User: What chemical problem does this site pose for a binder? The target is a transcriptional regulator, or one domain of it, and the starting design is a 74-residue minibinder.

Target: MPDDQRKVFLDNLVSGTAAHLPLAPGIKVSALHAGDRPGLALQVAREALQTGQLQRVLELRCEHALAFDGCFVYLDAQYALVIWHALPASNSALDKILSRMLSLAGLQALDTSSIR

Starting design: SKRRPYRIIFEAKSEEKALRLLRFLFKQAIEMFGIEIDVDVDSLSLEEVIEEFSKLGFRVYKKDGEYIIEDLEN

Predicted structure:
């Protein structure tokens, strides 16, 4: 079940275990440190990026800064789109943060927490 | 503790839009890398924000209608 895999990912992330959650070809969520800061990253590989996706993500992040506060948007060394967020002080916020990252990327269709 | 690559490529139809995005991306960079600076980012001009990026080790330039932010080559 996709919801089970997401729950396992979030549990592994909290425990400090290496954690990966593939969502679609070329699209995954993983544990990722920014320097010494532990966090999670939604990564969209260069070959999976849609035309204008980075541009739209940047514009949304800038225009709706409070709604996406804490999300950091950039391209990595392989030109993958990365949306990174530090681990929150409260683990109860992780599920909502992941949904917010997916929303920012326009990947709501891959968000299992919104499926009823 | 190695700094992660920071690369952005974007289009802006006006210098005003470019400046708004650059100011935002500068705030993102300093927060992401844990850099403490005492700069009023929202008062920076286009040339000033580019200079501030350069002080952090990032080159900002325009090519073919796009703005590019990337690490300065070591």
């Amino acid at each position: 079940m996709p919801d089970d895999q997401r729950k396992v990912f979030l549990d592994n992330l909290v425990s400090g275990t290496a954690a990966h959650l593939p969502l679609a070809p070329g699209i995954k969520v993983s544990a990722l440190h920014a320097g010494d800061r532990p966090g999670l990253a939604l990564q969209v590989a260069r070959e999976a990026l849609q035309t204008g996706q980075l541009q739209r993500v940047l514009e949304l992040r800038c225009e709706h800064a409070l709604a996406f506060d804490g999300c950091f948007v950039y391209l990595d060394a392989q030109y993958a789109l990365v949306i990174w967020h530090a681990l929150p002080a409260s683990n109860s916020a992780l599920d909502k943060i992941l949904s917010r990252m997916l929303s920012l990327a326009g990947l709501q269709a891959l968000d299992t927490s919104s499926i009823r | 503790s190695k700094r992660r690559p920071y690369r952005i490529i974007f289009e802006a139809k006006s210098e005003e839009k470019a400046l708004r995005l650059l100011r935002f991306l500068f705030k993102q960079a300093i927060e992401m890398f844990g850099i403490e600076i005492d700069v009023d980012v929202d008062s920076l001009s286009l040339e000033e924000v580019i200079e501030e990026f350069s002080k952090l080790g990032f080159r900002v330039y325009k090519k073919d209608g796009e703005y590019i932010i990337e690490d300065l080559e070591n």

Reply: The binder has to cover nonpolar side chains while accommodating the polar groups among them. A target helix presents L58 and C62 beside charged E59 and R61, and a target strand offers F72, Y74 and L75 along with backbone groups that can hydrogen-bond. The starting design meets them with a helix, a strand and adjoining loops. All structures and outcomes here are computational estimates, and none has been measured.

User: Does S1N make the starting design a worse binder?

Reply: No, it is predicted to bind about the same. Binder S1, at the tip of the N-terminal loop, only grazes target D36, and asparagine finds no lasting contact, so there seems little to lose. The starting sequence remains the working design.

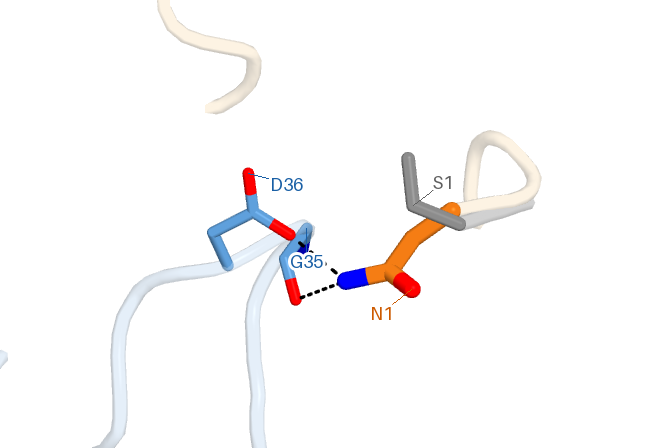
S1N near target G35 and D36, with the old side chain gray, the new one orange and target residues blue. These views use one predicted model apiece and draw its polar contacts as dashes; the discussion ignores those that don't recur across predictions.

User: Would you rate Q28F positive, negative or null for affinity?

Reply: Strongly negative, by prediction, so it is dropped. In the binder helix, Q28 lies against target F72 and V73 and hydrogen-bonds to the V73 backbone. Phenylalanine also reaches target R61 and C71, but cannot form that bond. Extra packing apparently does not replace a polar interaction here.

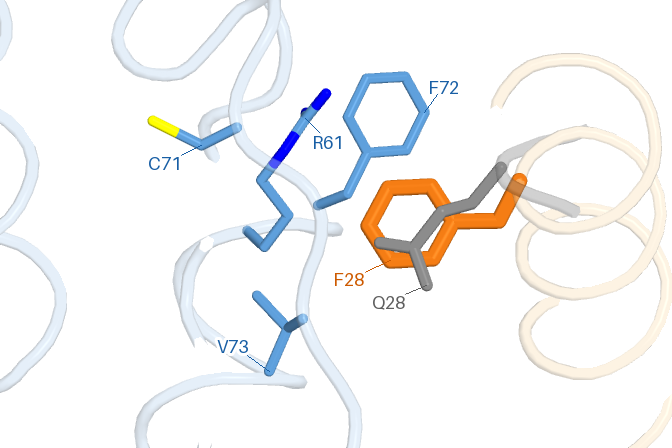
Q28F with target R61, C71, F72 and V73.

User: Is Q28E with I30A favourable or unfavourable for binding?

Reply: Favourable in the predictions, and both enter the working design. Binder E28 trades glutamine's contacts for a salt bridge with target R61. Elsewhere, binder P5 gains contact with target A77, and binder F24 with target A65. Helix position 30 has no consistent target contact before or after, so the charge pair is the likelier cause, though neither substitution is tested alone.

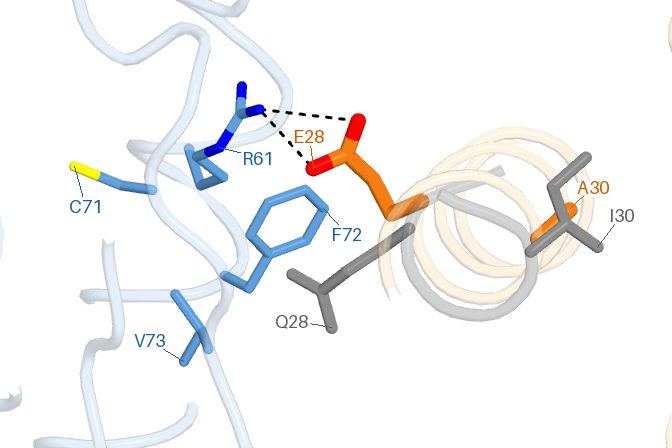
Q28E and I30A with target R61, C71, F72 and V73.

User: Is binding gained or reduced with I8V?

Reply: Neither; predicted binding is essentially unchanged, and I8 stays. This binder strand residue rests on target L58 and Y74, and valine, a carbon smaller, still reaches both.

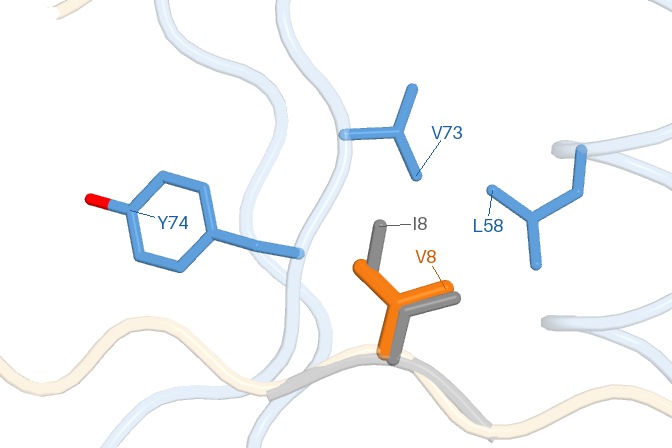
I8V beside target L58, V73 and Y74.

User: How does P5I with E31F compare with the working design?

Reply: It is expected to underperform badly. In the binder loop, I5 adds target D76 to proline's contact with A77. In the helix, F31 still touches target F72 and removes a negative charge near target D69. These contacts do not explain the loss, and neither substitution is kept.

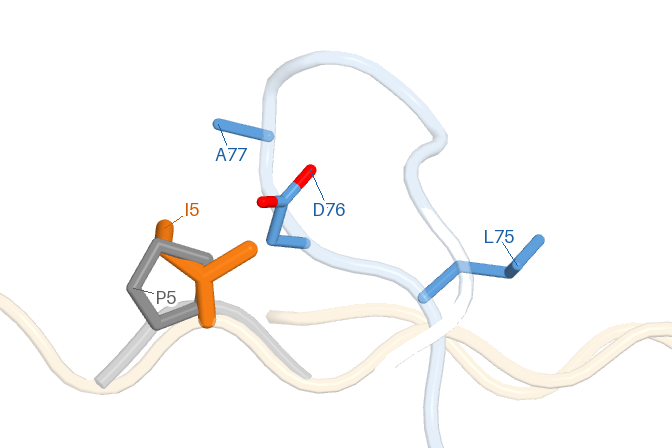
P5I beside target L75, D76 and A77.

User: Is the binder worse after I9A and M32I?

Reply: Yes, it is predicted to bind far worse. Binder strand residue I9 leans on target L75, whereas alanine only brushes target L54 and L58. In the binder helix, I32 keeps target F72 but loses methionine's contact with Y74 and its backbone hydrogen bond to R37. Either shorter side chain could be responsible, and both are discarded.

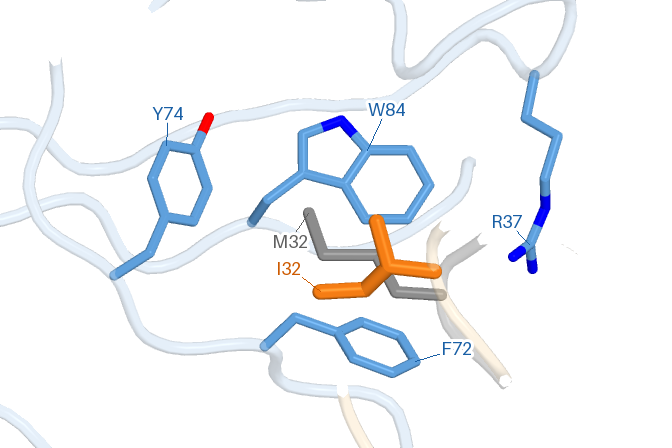
M32I with target R37, F72, Y74 and W84.

User: How would you rate P5F, E11L and F24V together for affinity?

Reply: Most likely very negative, as computed, so they are not retained. Beforehand, binder P5 touches target A77, the backbone of binder loop residue E11 bonds to target Q55, and binder helix residue F24 covers target R61, C62 and A65. The new design cannot be placed reliably on the target, leaving no new contacts to interpret.

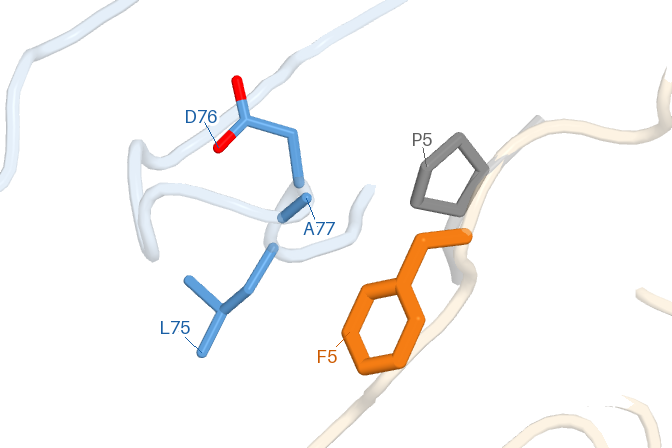
P5F with target L75, D76 and A77.

User: Is I8L favourable or unfavourable?

Reply: Neither; it looks neutral in the predictions, and I8 stays. Leucine meets the same target residues, L58 and Y74, suggesting that this strand position tolerates different branching.

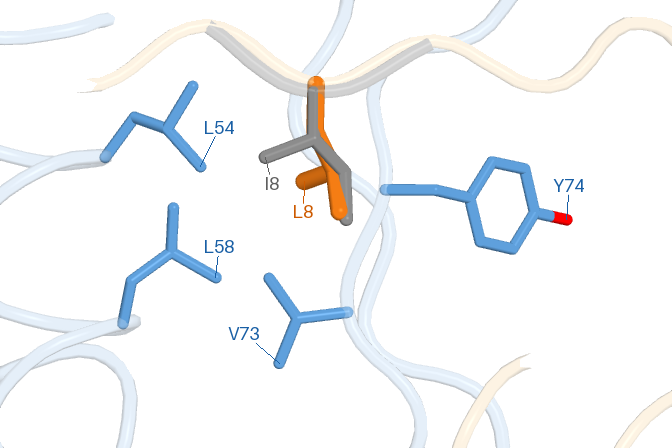
I8L among target L54, L58, V73 and Y74.

User: Do P5I and F24I gain or reduce binding?

Reply: They sharply reduce predicted binding and are set aside. Binder I24 keeps target R61 and C62 but loses A65, while position 5 shifts from target A77 to Y74. Binder R20 and M32 gain target C62 and A34 respectively, but binder I9 leaves target L75 and M32 loses its backbone bond to target R37. The interface seems to rearrange, and either substitution could be the cause.

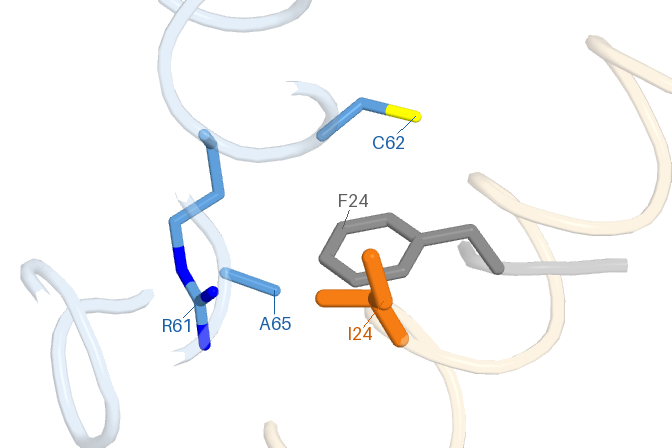
F24I against target R61, C62 and A65.

User: How does E31S compare with the working design?

Reply: It probably matches it in modelled binding, so E31 remains. Serine keeps the contact with target F72, removes the like charge near target D69 and forms a backbone hydrogen bond to target R37. That repulsion appears to cost little.

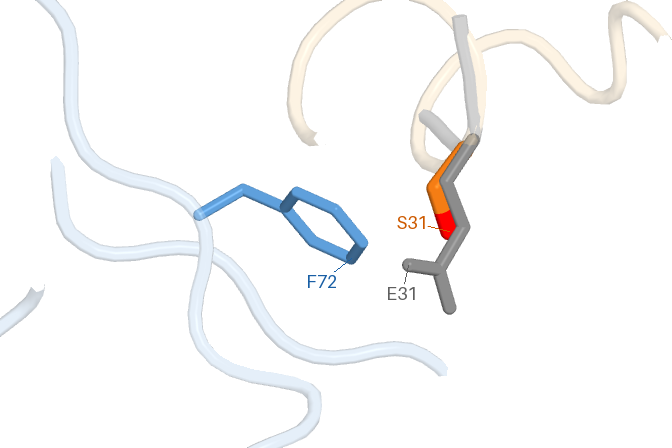
E31S beside target F72.

User: Do R7F and E11D make a worse binder?

Reply: Yes, a much worse one by prediction, and neither is kept. At binder strand position 7, phenylalanine preserves the backbone pairing with target L75 and lies against L75 and Y79, but loses arginine's hydrogen bonds to target Y79 and the D76 backbone. Binder D11 retains the backbone bond to target Q55. The lost arginine bonds are a plausible cause, though E11D cannot be cleared.

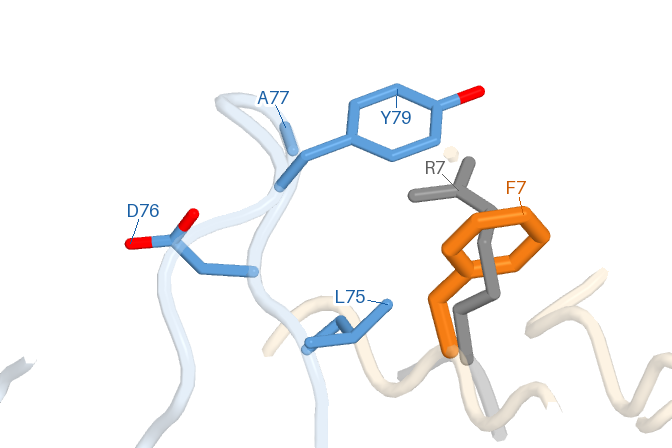
R7F with target L75, D76, A77 and Y79.

User: Rate I8V with I9F as positive, negative or null.

Reply: Negative for predicted affinity, so the pair is dropped. Binder V8 keeps target L58 and Y74, and F9 adds target L54 to its contact with L75. Since I8V alone looks neutral, I9F is the likely liability, perhaps because a rigid ring fits less well than isoleucine.

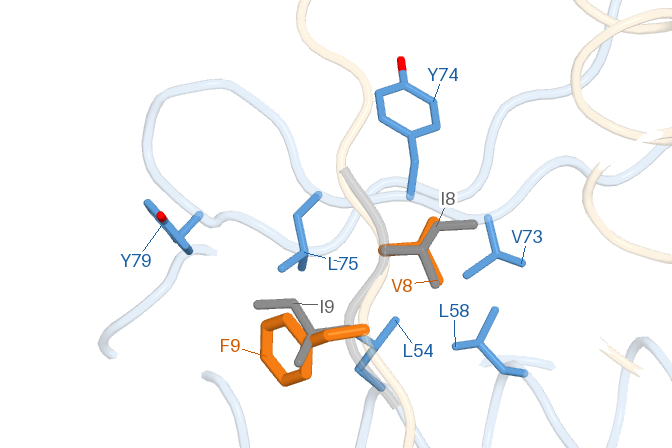
I8V and I9F with target L54, L58, Y74 and L75.

User: Is L21M favourable or unfavourable?

Reply: Favourable for predicted binding, and it joins the working design. In the binder helix, L21 touches only target C62, while methionine spans target L58, E59 and C62. Its longer, flexible side chain probably follows the target helix more closely.

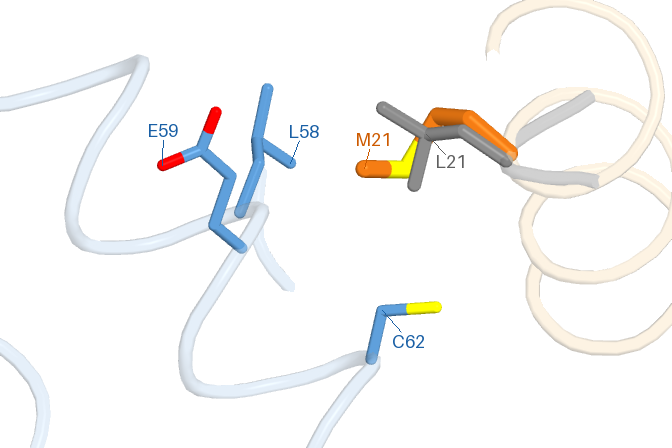
L21M against target L58, E59 and C62.

User: Is binding gained or reduced with Y6F, I8M and I9F?

Reply: Greatly reduced, as modelled, and none is carried forward. Binder loop position 6 stays on target Y74 without its hydroxyl. M8 adds target L54 and V73, and F9 also adds L54, but binder F24 loses target A65. Crowding along the strand may disturb the helix, which would fit the earlier I9F result, but the three effects are not separated.

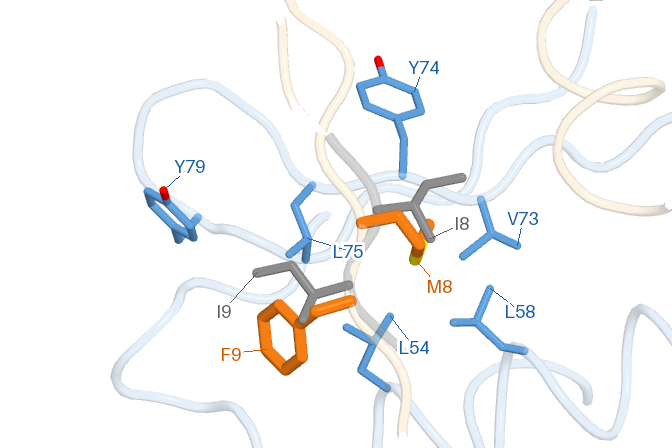
I8M and I9F with target L54, L58, V73, Y74 and L75.

User: Evaluate R4P, P5A and F58Q against the working design.

Reply: This design is expected to outperform it and takes its place. Binder R4 contacts target L32 and bonds to the target H33 backbone; P4 instead sits on target A34. Binder A5 keeps target A77, while binder E31 loses a backbone bond to target R37. Binder position 58, in the second strand, has no lasting target contact either way. Moving the proline may shape the loop better, but the contacts do not establish what helps.

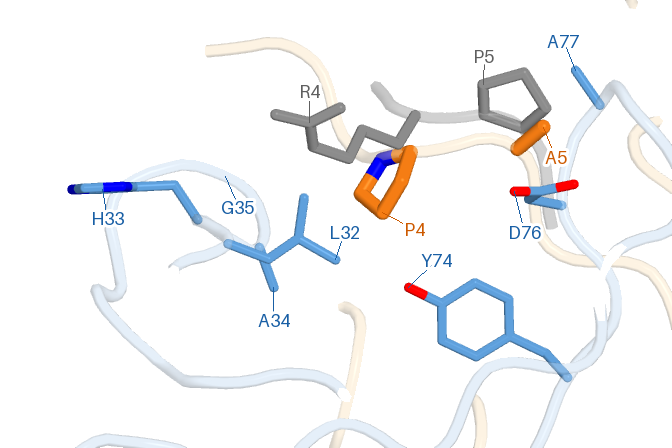
R4P and P5A with target L32, H33, A34 and A77.

User: Is the binder worse with R3E and F24L?

Reply: Yes, predicted binding is far worse, and both are rejected. Binder loop position 3 moves from skimming target G35 to skimming A77 and Y79. Binder L24 keeps target R61 and C62 but misses A65. Binder A5 also loses target A77, and R7 loses its packing against target L75 and its bond to the D76 backbone. The missing ring may matter, as may the charge reversal.

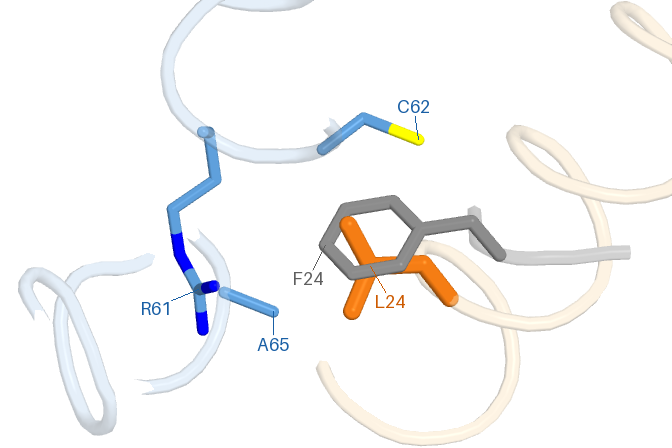
F24L against target R61, C62 and A65.

User: How does I8L rate in the current working design?

Reply: Null for predicted affinity, most likely, so I8 stays. Leucine again holds target L58 and Y74, and the tolerance seems to survive the changes elsewhere.

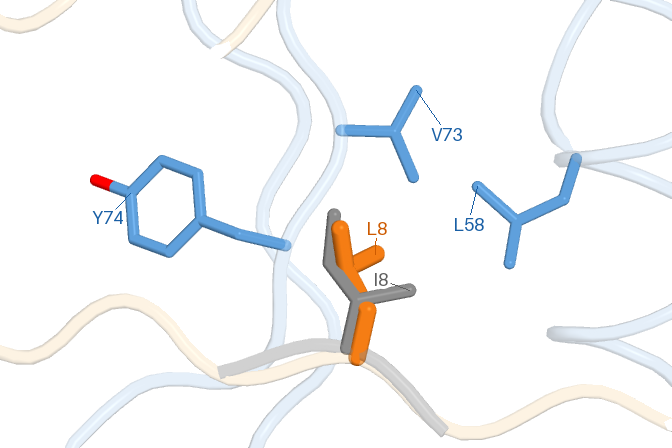
I8L beside target L58, V73 and Y74.

User: Is K2T favourable or unfavourable?

Reply: Neither; it is computed to be about neutral, and K2 stays. Both side chains merely brush target G35 from the binder's N-terminal loop, so this charge probably contributes little.

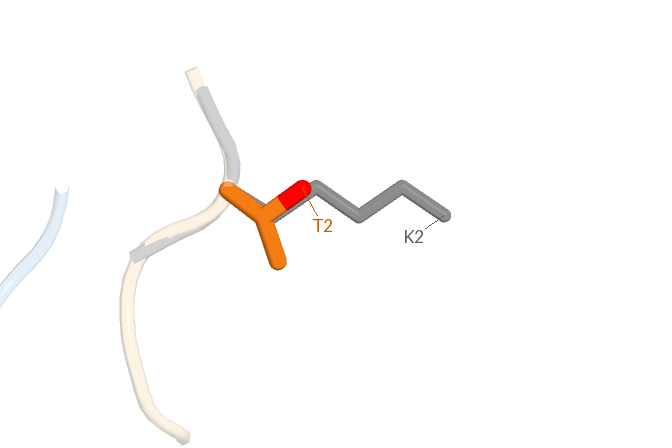
K2T, with no target residue near enough to draw.

User: Which design is best overall, and what does this target want from a binder?

Reply: The best carries R4P, P5A, L21M, Q28E, I30A and F58Q. It is predicted to bind far better than the start, with a confidently modelled interface.

Final design: SKRPAYRIIFEAKSEEKALRMLRFLFKEAAEMFGIEIDVDVDSLSLEEVIEEFSKLGQRVYKKDGEYIIEDLEN

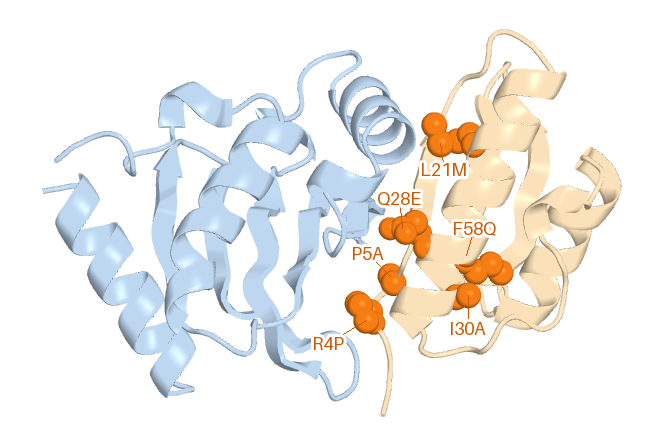
The final complex, with the target pale blue, the binder pale orange and side chains that differ from the start as orange spheres.

In the binder helix, the predictions favour flexible methionine at 21 against target L58, E59 and C62, the only gain traced to a single substitution. They also favour glutamate at 28 opposite target R61, phenylalanine at 24 reaching target A65, and methionine at 32 among target F72, Y74 and W84, though that evidence comes from combined substitutions.

With the same caution, the binder strand does best with arginine at 7, adding hydrogen bonds to the backbone pairing with target L75, and isoleucine at 9. The preceding loop fares well with proline at 4 and alanine at 5. Position 8 accepts isoleucine, valine or leucine, and positions 1, 2 and 31 tolerate the polar replacements tried.

The predictions argue against phenylalanine at binder 28 and probably at 9. Designs that shorten 9 and 32 together, replace R7 or exchange F24 for a branched aliphatic residue also fare poorly. Touching more of this target is not enough: the favoured design combines well-fitted nonpolar side chains with partners for the target's polar groups.